# Designing a minibinder for a HicB-like antitoxin

How can a small protein grip a surface that mixes exposed backbone, nonpolar patches and acidic side chains? Burying the nonpolar parts is favorable, but polar groups stripped of water need new partners. This site, on a HicB-like antitoxin domain-containing protein, poses that problem for an 80-residue minibinder. Every structure and outcome here is computed, and none has been tested in the laboratory.

Target sequence: MRLIYPACFYPSEDGYTVVFPDLPGCVTEGDTLPEAMDMAIDAASGWLLSEVEENKQLPKATNIKNVIPNEYENGFVSLIGVDLDEYSQKHGNKAVKKTLTIPAWLNTIAEENNVNFSQVLQSALKDQLGI

Starting binder: QKLRKLTQAELIDLIRKMRKLRKERGLRHVRIRIHIKMSPNNFNPRLYFSLEDGDGDESEEEEELEAEMERMIEELLRAQ

Structure prediction before any mutation:
């Protein structure tokens, strides 16, 4: 599945910030324009794959002519092409970060015993889900 | 704590602060991708840090940077 969304690029002294008007909460950066473009494709792909995995409807892309890059000075717009099928094949079973809290006493004991939190969590989830 | 949606301006300011922090720590290899997603009944924040190499052990400096960036995001998401 191939998709195209406009992205706003905002230059700074040492790089670029990239946001997507149609993809709330999606932002990335790069030190050079080629790097920022690569990161924009990756960030949009991950955002869109997450929506597909949750069975959500994908947002409609705003026409590039209607995108106004005025959040910061010297903004400009580019189209970002995404291949979700290609991205999904490369990032199947890709690890994601989860921010969690646990009681302080438990965290102390776990750290003293060099517990791998990710492996323990994955095992517990598989057991709870019967997989 | 309740979590709130971030505006485009807040996201830009956030990533610019993270880039400054990365530069101050001398960690040019760390790439920053932010994916924040919230719903009223299903909060699922996702924060992505992509290391350029991604193949080795993270240094203590990289882990500290990631933790600080995660705290910055959590602080922005909390409602007053």
């Amino acid at each position: 599945m191939r998709l195209i969304y406009p992205a706003c690029f905002y230059p700074s002294e040492d790089g670029y910030t990239v946001v997507f008007p149609d993809l709330p909460g999606c932002v990335t950066e790069g030190d050079t324009l080629p790097e920022a473009m690569d990161m924009a494709i990756d960030a949009a792909s991950g955002w869109l794959l997450s929506e597909v995995e949750e069975n959500k409807q994908l947002p409609k892309a705003t026409n590039i002519k209607n995108v106004i890059p005025n959040e910061y000075e010297n903004g400009f717009v580019s189209l970002i092409g995404v291949d979700l099928d290609e991205y999904s094949q490369k990032h199947g079973n890709k690890a994601v970060k989860k921010t969690l809290t646990i009681p302080a006493w438990l965290n102390t004991i776990a750290e003293e015993n060099n517990v791998n939190f990710s492996q323990v969590l994955q095992s517990a989830l598989k057991d709870q889900l019967g997989i | 704590q309740k979590l709130r949606k971030l505006t485009q301006a807040e996201l830009i300011d956030l990533i610019r602060k993270m880039r400054k922090l990365r530069k101050e720590r001398g960690l040019r290899h760390v790439r920053i991708r932010i994916h924040i997603k919230m719903s009223p009944n299903n909060f699922n924040p996702r924060l992505y840090f992509s290391l350029e190499d991604g193949d080795g052990d993270e240094s203590e400096e990289e882990e500290e940077l990631e933790a600080e960036m995660e705290r910055m995001i959590e602080e922005l998401l909390r409602a007053q």

Each variant makes swaps in the incumbent, the binder leading at that point.

## I15F, R33M and N44S

Binder Ile15, in the first helix, touches target Thr17, Val27, Thr28 and Glu29. Binder Arg33, in the first strand, pairs with target Asp42, while binder Asn44 has no steady partner. What do these swaps do?

Prediction: Computed binding goes down. The variant cannot be placed reliably, so contacts offer no explanation.

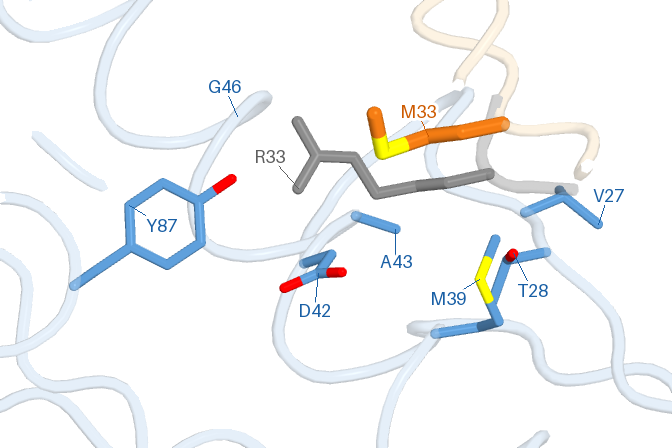
R33M near target Met39, Asp42 and Ala43, with the old side chain gray, the new one orange and target residues blue. Throughout, dashed lines are the polar contacts of just the one model drawn; the text goes by what most predictions agree on, which may be fewer bonds.

## Q8N, I12L and R16W

Along the binder's first helix, Gln8 and Ile12 touch target Val19 and Glu71, and binder Arg16 leans on target Tyr72. How does this variant compare?

Prediction: Predicted affinity is essentially unchanged. Binder Asn8 and Leu12 retain the packing, while Trp16 finds no lasting contact.

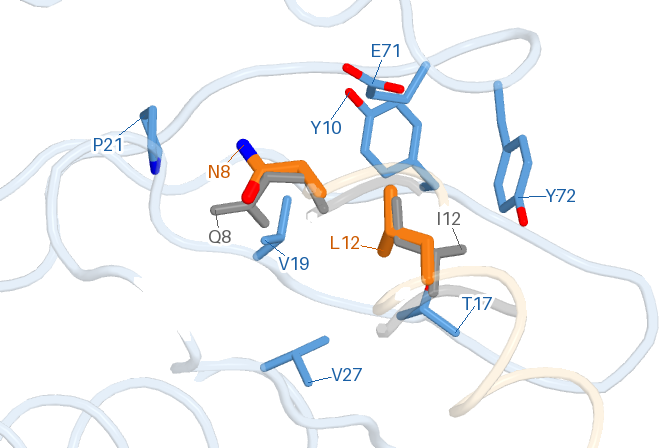
I12L and Q8N beside target Tyr10, Val19 and Glu71.

## Q8E and R33I

Binder Gln8 hydrogen-bonds to the backbone of target Phe20, and binder Arg33 bonds to target Asp42 and Tyr87. What follows from an acid and a branched hydrocarbon here?

Prediction: This is a better predicted binder and becomes the incumbent. Binder Ile33 rests against target Met39, Asp42 and Ala43, and binder His35 gains contacts with target Cys26 and Ala43. Snugger strand packing may outweigh placing binder Glu8 near the like-charged target Glu71, though neither swap is tested alone.

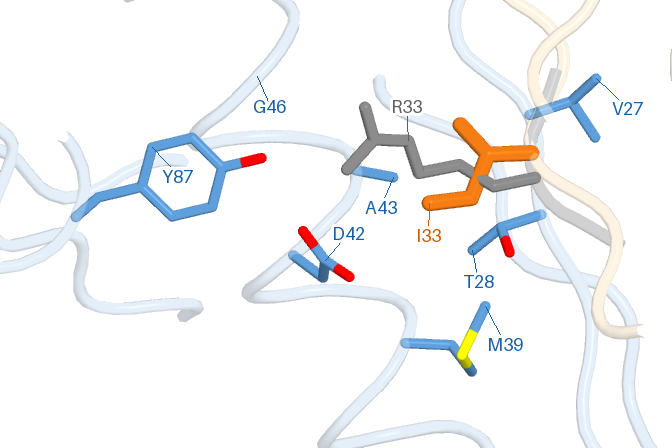
R33I among target Met39, Asp42 and Ala43.

## D13E and I15T

Binder Asp13 hydrogen-bonds to target Tyr72, and binder Ile15 lies across the target's sheet. What if the first lengthens and the second becomes smaller and polar?

Prediction: The variant is predicted to bind worse. Binder Glu13 keeps the bond, but Thr15 loses target Val27 and Thr28, suggesting a cost to uncovering that patch.

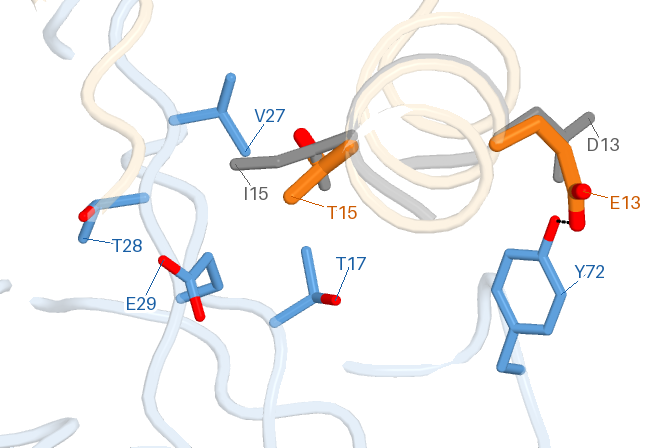
I15T and D13E with target Thr17, Val27 and Tyr72.

## E8Q, L11F and I36L

Binder Glu8 sits near target Glu71, binder Leu11 touches target Gly25 and Val27, and binder Ile36 pairs with that glycine's backbone. Do these swaps matter?

Prediction: Computed binding holds about level. Binder Gln8 removes the like-charge pairing, and Phe11 and Leu36 keep their predecessors' partners, though Ile34 loses its packing against target Val27.

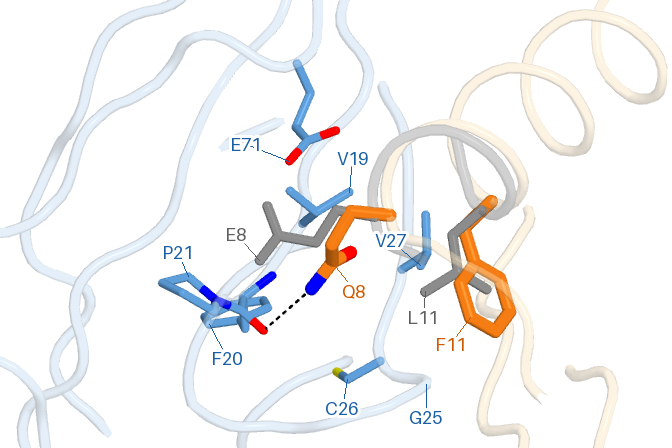
E8Q and L11F near target Gly25, Val27 and Glu71.

## R19K, H35L and K37L

Binder Arg19, on the first helix, forms salt bridges with target Asp14, Glu29 and Asp31. Binder His35 bonds to the backbone of target Ala43, and binder Lys37 to target Trp47, Ser50 and Glu51. What does replacing all three do?

Prediction: Predicted affinity is lower. The new side chains still touch the target but lose those polar bonds, the likely collective cause.

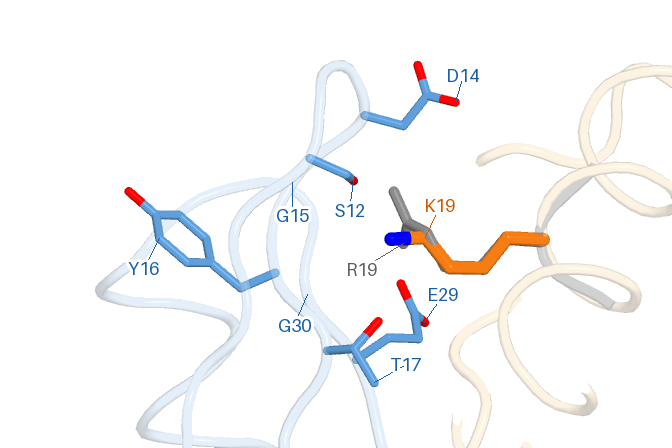
R19K beside target Asp14 and Glu29.

## A9M, R16M, R19N and G56Q

Binder Ala9 grazes target Tyr72, which binder Arg16 also touches. Binder Arg19 engages the acidic cluster, and loop residue Gly56 has no regular partner. How does the variant fare?

Prediction: It is a far poorer predicted binder, with no dependable placement. Removing two positive charges facing an acidic surface may contribute.

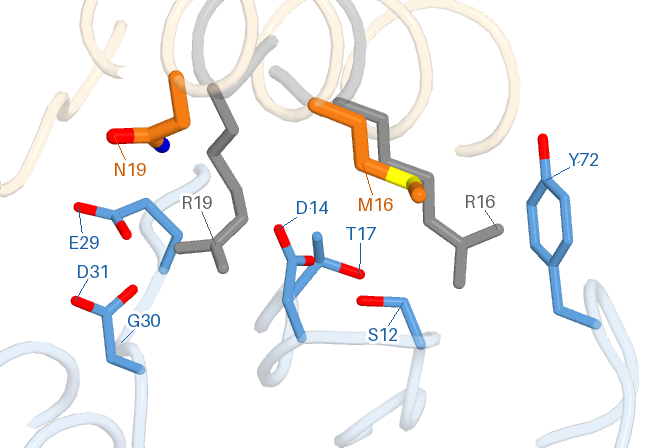
R19N and R16M overlaid on the incumbent's pose, near target Asp14, Glu29 and Tyr72.

## R22N and R31I

Binder Arg22, on the helix, and Arg31, on the strand, both pair with target Glu29 and Asp31; the latter arginine also reaches target Glu35 and Met39. What happens with neutral replacements?

Prediction: Computed binding goes down sharply, and the binder's position is uncertain. Lost salt bridges are a plausible cause.

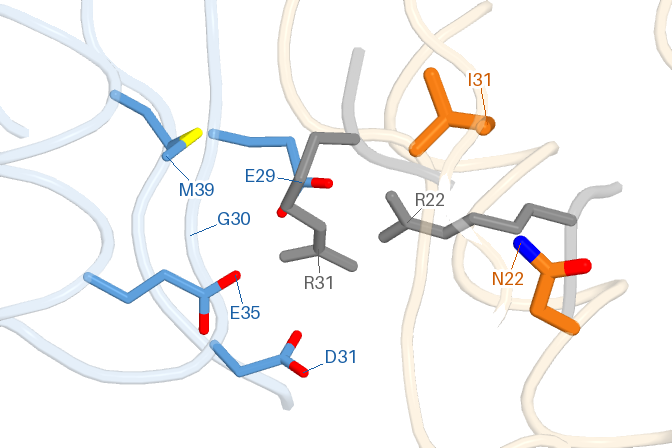
R31I and R22N near target Glu29, Asp31 and Glu35.

## E8D, A9G and E58L

Binder Glu8 and Ala9 lie beside target Glu71, while binder Glu58, in a loop, lacks a steady contact. What comes of these swaps?

Prediction: The variant is predicted to bind about equally well. Binder Asp8 touches target Val19 and Glu71, and binder Gly9 makes a backbone hydrogen bond to that glutamate, without evident net benefit.

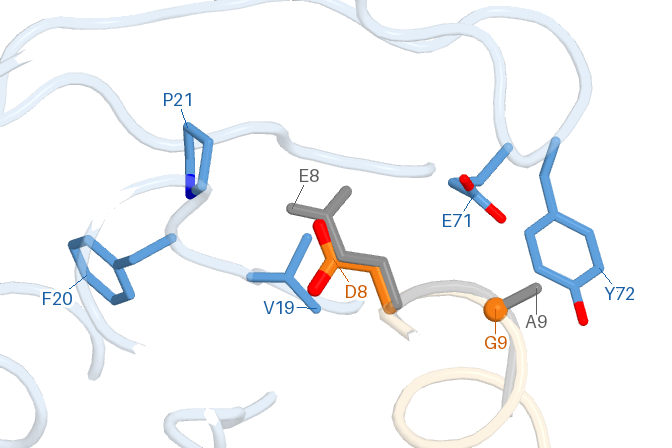
E8D and A9G with target Val19 and Glu71.

## K5Y, A9Q and L11M

Binder Lys5, in a loop, has no stable partner, Ala9 skims target Glu71 and Tyr72, and binder Leu11 meets target Gly25 and Val27. Does the balance shift?

Prediction: Predicted affinity stays similar. Binder Tyr5 reaches target Pro24 and binder Gln9 bonds to target Asn70 and Glu73, but binder Ile12 loses some packing, perhaps offsetting the gains.

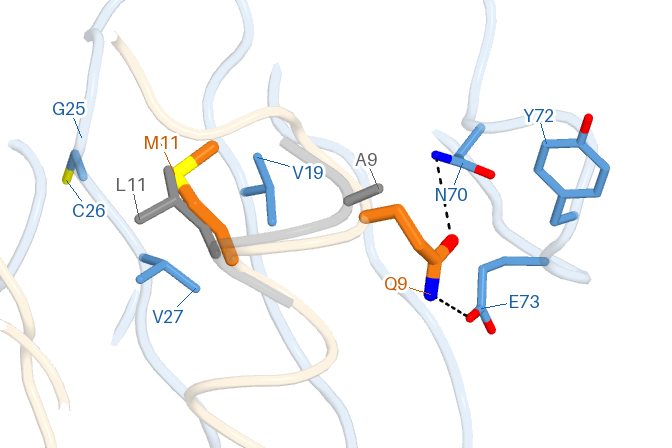
L11M and A9Q near target Val27, Asn70 and Glu73.

## E8M and Y48D

Binder Glu8 neighbors target Glu71, and binder Tyr48, on the second strand, makes no consistent contact. What does relocating a negative charge do?

Prediction: Computed binding hardly moves, although binder Met8 settles against target Val19, Pro21 and Glu71.

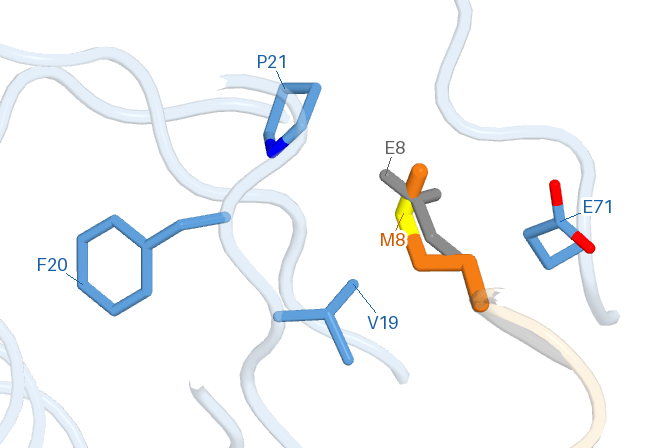
E8M beside target Val19, Pro21 and Glu71.

## R19L, I33F, I34V and I36V

Binder Arg19 bridges the acids, Ile33 touches target Met39, Asp42 and Ala43, and binder Ile34 and Ile36 pair with the target's backbone. How do four nonpolar replacements fare?

Prediction: The set is predicted to diminish binding greatly, and no trustworthy complex emerges. Leucine cannot form salt bridges and phenylalanine may crowd the target's helix, but their effects cannot be separated.

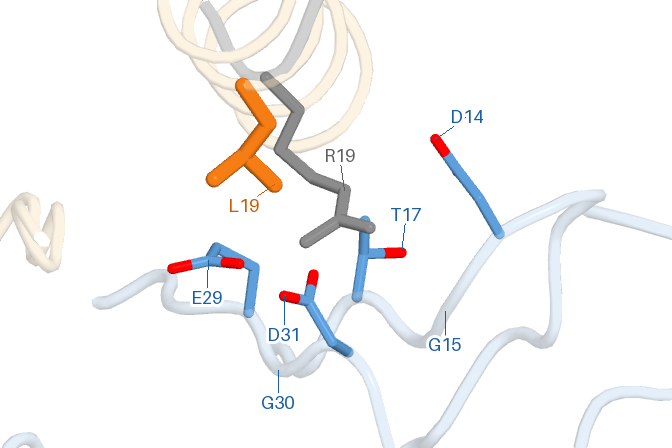
R19L overlaid on the incumbent's pose, near target Asp14, Glu29 and Asp31.

## R19F, R31Q and K37M

Binder Arg19 and Arg31 share target Glu29 and Asp31, while binder Lys37 pairs with target Glu51. What results from an aromatic ring, an amide and a thioether?

Prediction: Predicted affinity is far lower, with no reliable binding position. Leaving target acids without countercharges probably contributes.

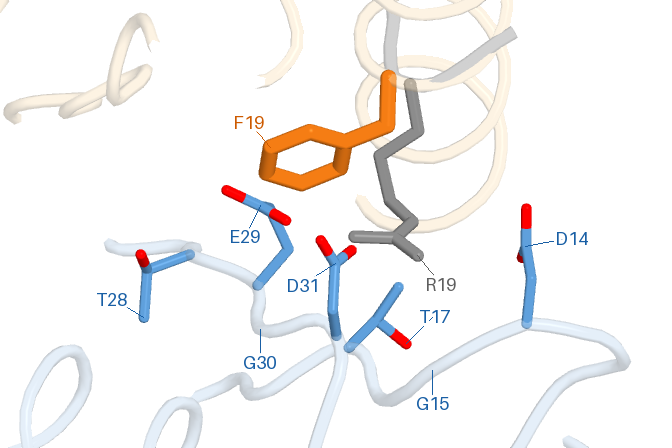
R19F superimposed on the incumbent's pose, beside target Asp14, Glu29 and Asp31.

## E8L and I34L

Binder Glu8 lies near target Glu71, and binder Ile34 meets target Val27 through backbone and side chain. What about leucine at both?

Prediction: Computed binding is much the same. Binder Leu34 preserves both contacts, and Leu8 touches target Val19, Pro21 and Glu71. Position 8 appears tolerant.

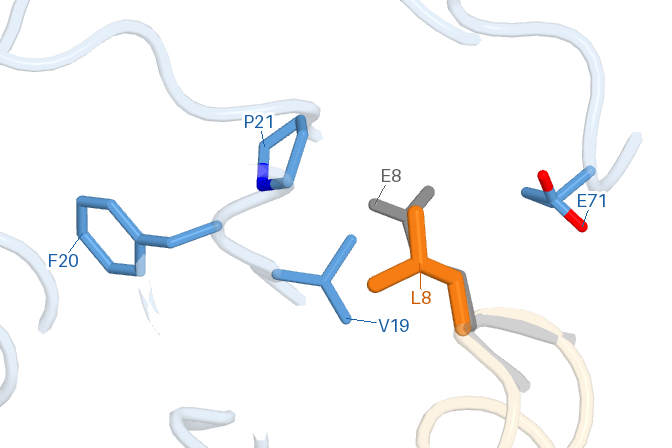
E8L with target Val19, Pro21 and Glu71.

## A9K, R28G, S50R and E66K

Binder Ala9 brushes target Tyr72, and binder loop residue Arg28 grazes target Asp31. Binder Ser50 and Glu66, on the second strand and second helix, lack steady partners. What is the combined effect?

Prediction: The swaps are predicted to boost binding, and all carry forward. Binder Lys9 hydrogen-bonds to target Tyr72, and binder Arg50 forms a salt bridge with target Asp42. These contacts or the added positive charge could explain the gain.

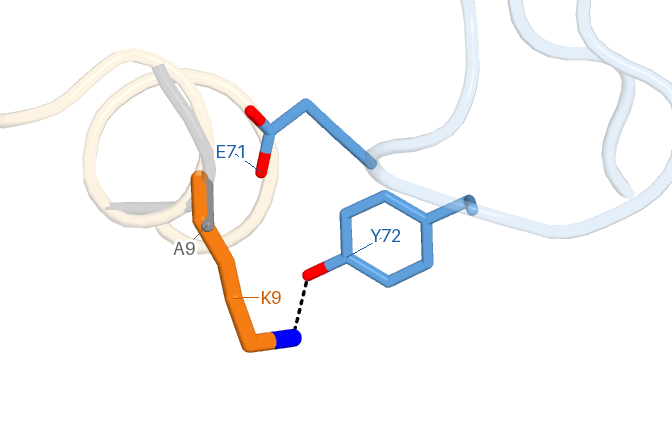
A9K beside target Glu71 and Tyr72.

## L6V, I15M and I34L

Binder Leu6, in a loop, has no lasting contact, while Ile15 and Ile34 both touch target Val27. What does reshaping these nonpolar side chains do?

Prediction: Computed binding goes up, making this the incumbent. Binder Met15 and Leu34 keep the same partners, and Ile12 gains contact with target Thr17. Flexible methionine may fit the sheet better, but the contacts do not settle the cause.

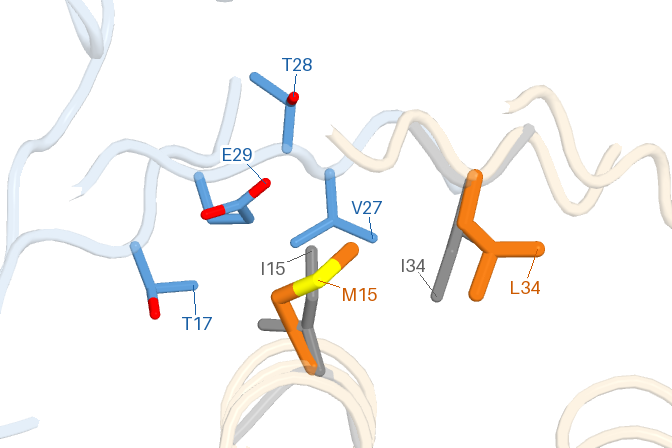
I15M and I34L against target Thr17, Val27, Thr28 and Glu29.

## E8A, R19N and I32R

Binder Glu8 touches target Glu71, binder Arg19 holds the acidic cluster, and binder Ile32 makes backbone hydrogen bonds with target Thr28 and Glu29. What if arginine moves from helix to strand?

Prediction: The variant is predicted to bind far worse. Binder Asn19 forms no salt bridges, Arg32 loses target Glu29, and binder Arg31 loses its bridge to that acid. The placement of charge seems to matter.

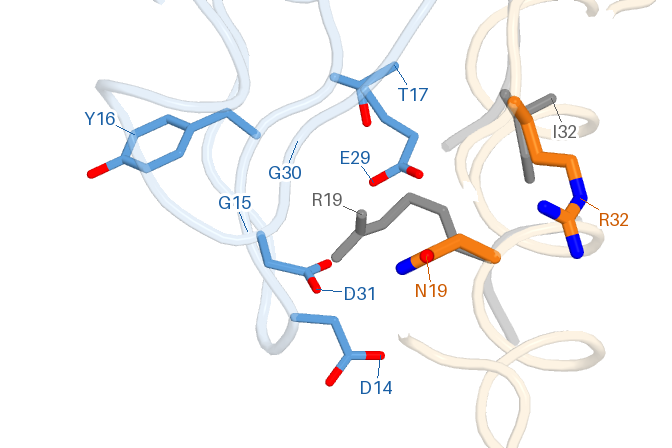
R19N and I32R near target Asp14, Glu29 and Asp31.

## What this target wants

The best design carries Q8E, R33I, A9K, R28G, S50R, E66K, L6V, I15M and I34L, and is a far better predicted binder than the start.

Final binder: QKLRKVTEKELIDLMRKMRKLRKERGLGHVRIILHIKMSPNNFNPRLYFRLEDGDGDESEEEEELKAEMERMIEELLRAQ

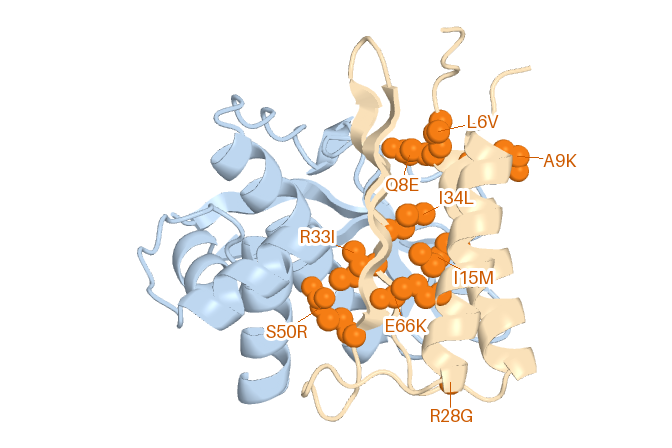
The final complex, with the target pale blue, the binder pale orange and side chains changed from the start as orange spheres.

The predictions favor binder arginines at 19, 22 and 31, facing the cluster of target Asp14, Glu29, Asp31 and Glu35. Binder Lys37 and Arg50 extend this charge matching to target Glu51 and Asp42, and binder Lys9 meets target Tyr72.

They also favor a binder strand whose nonpolar residues 32, 34 and 36 make backbone bonds along the target's sheet edge, with binder Ile33 and His35 against the target's helix. Binder positions 11, 12 and 15 suit medium-sized nonpolar side chains covering the sheet, while position 8 accepts varied chemistry.

The predictions disfavor a small polar residue at binder position 15 and stripping the salt bridges from the acidic cluster. Every variant replacing binder Arg19, even with lysine, has lower predicted affinity, although each also carries other swaps.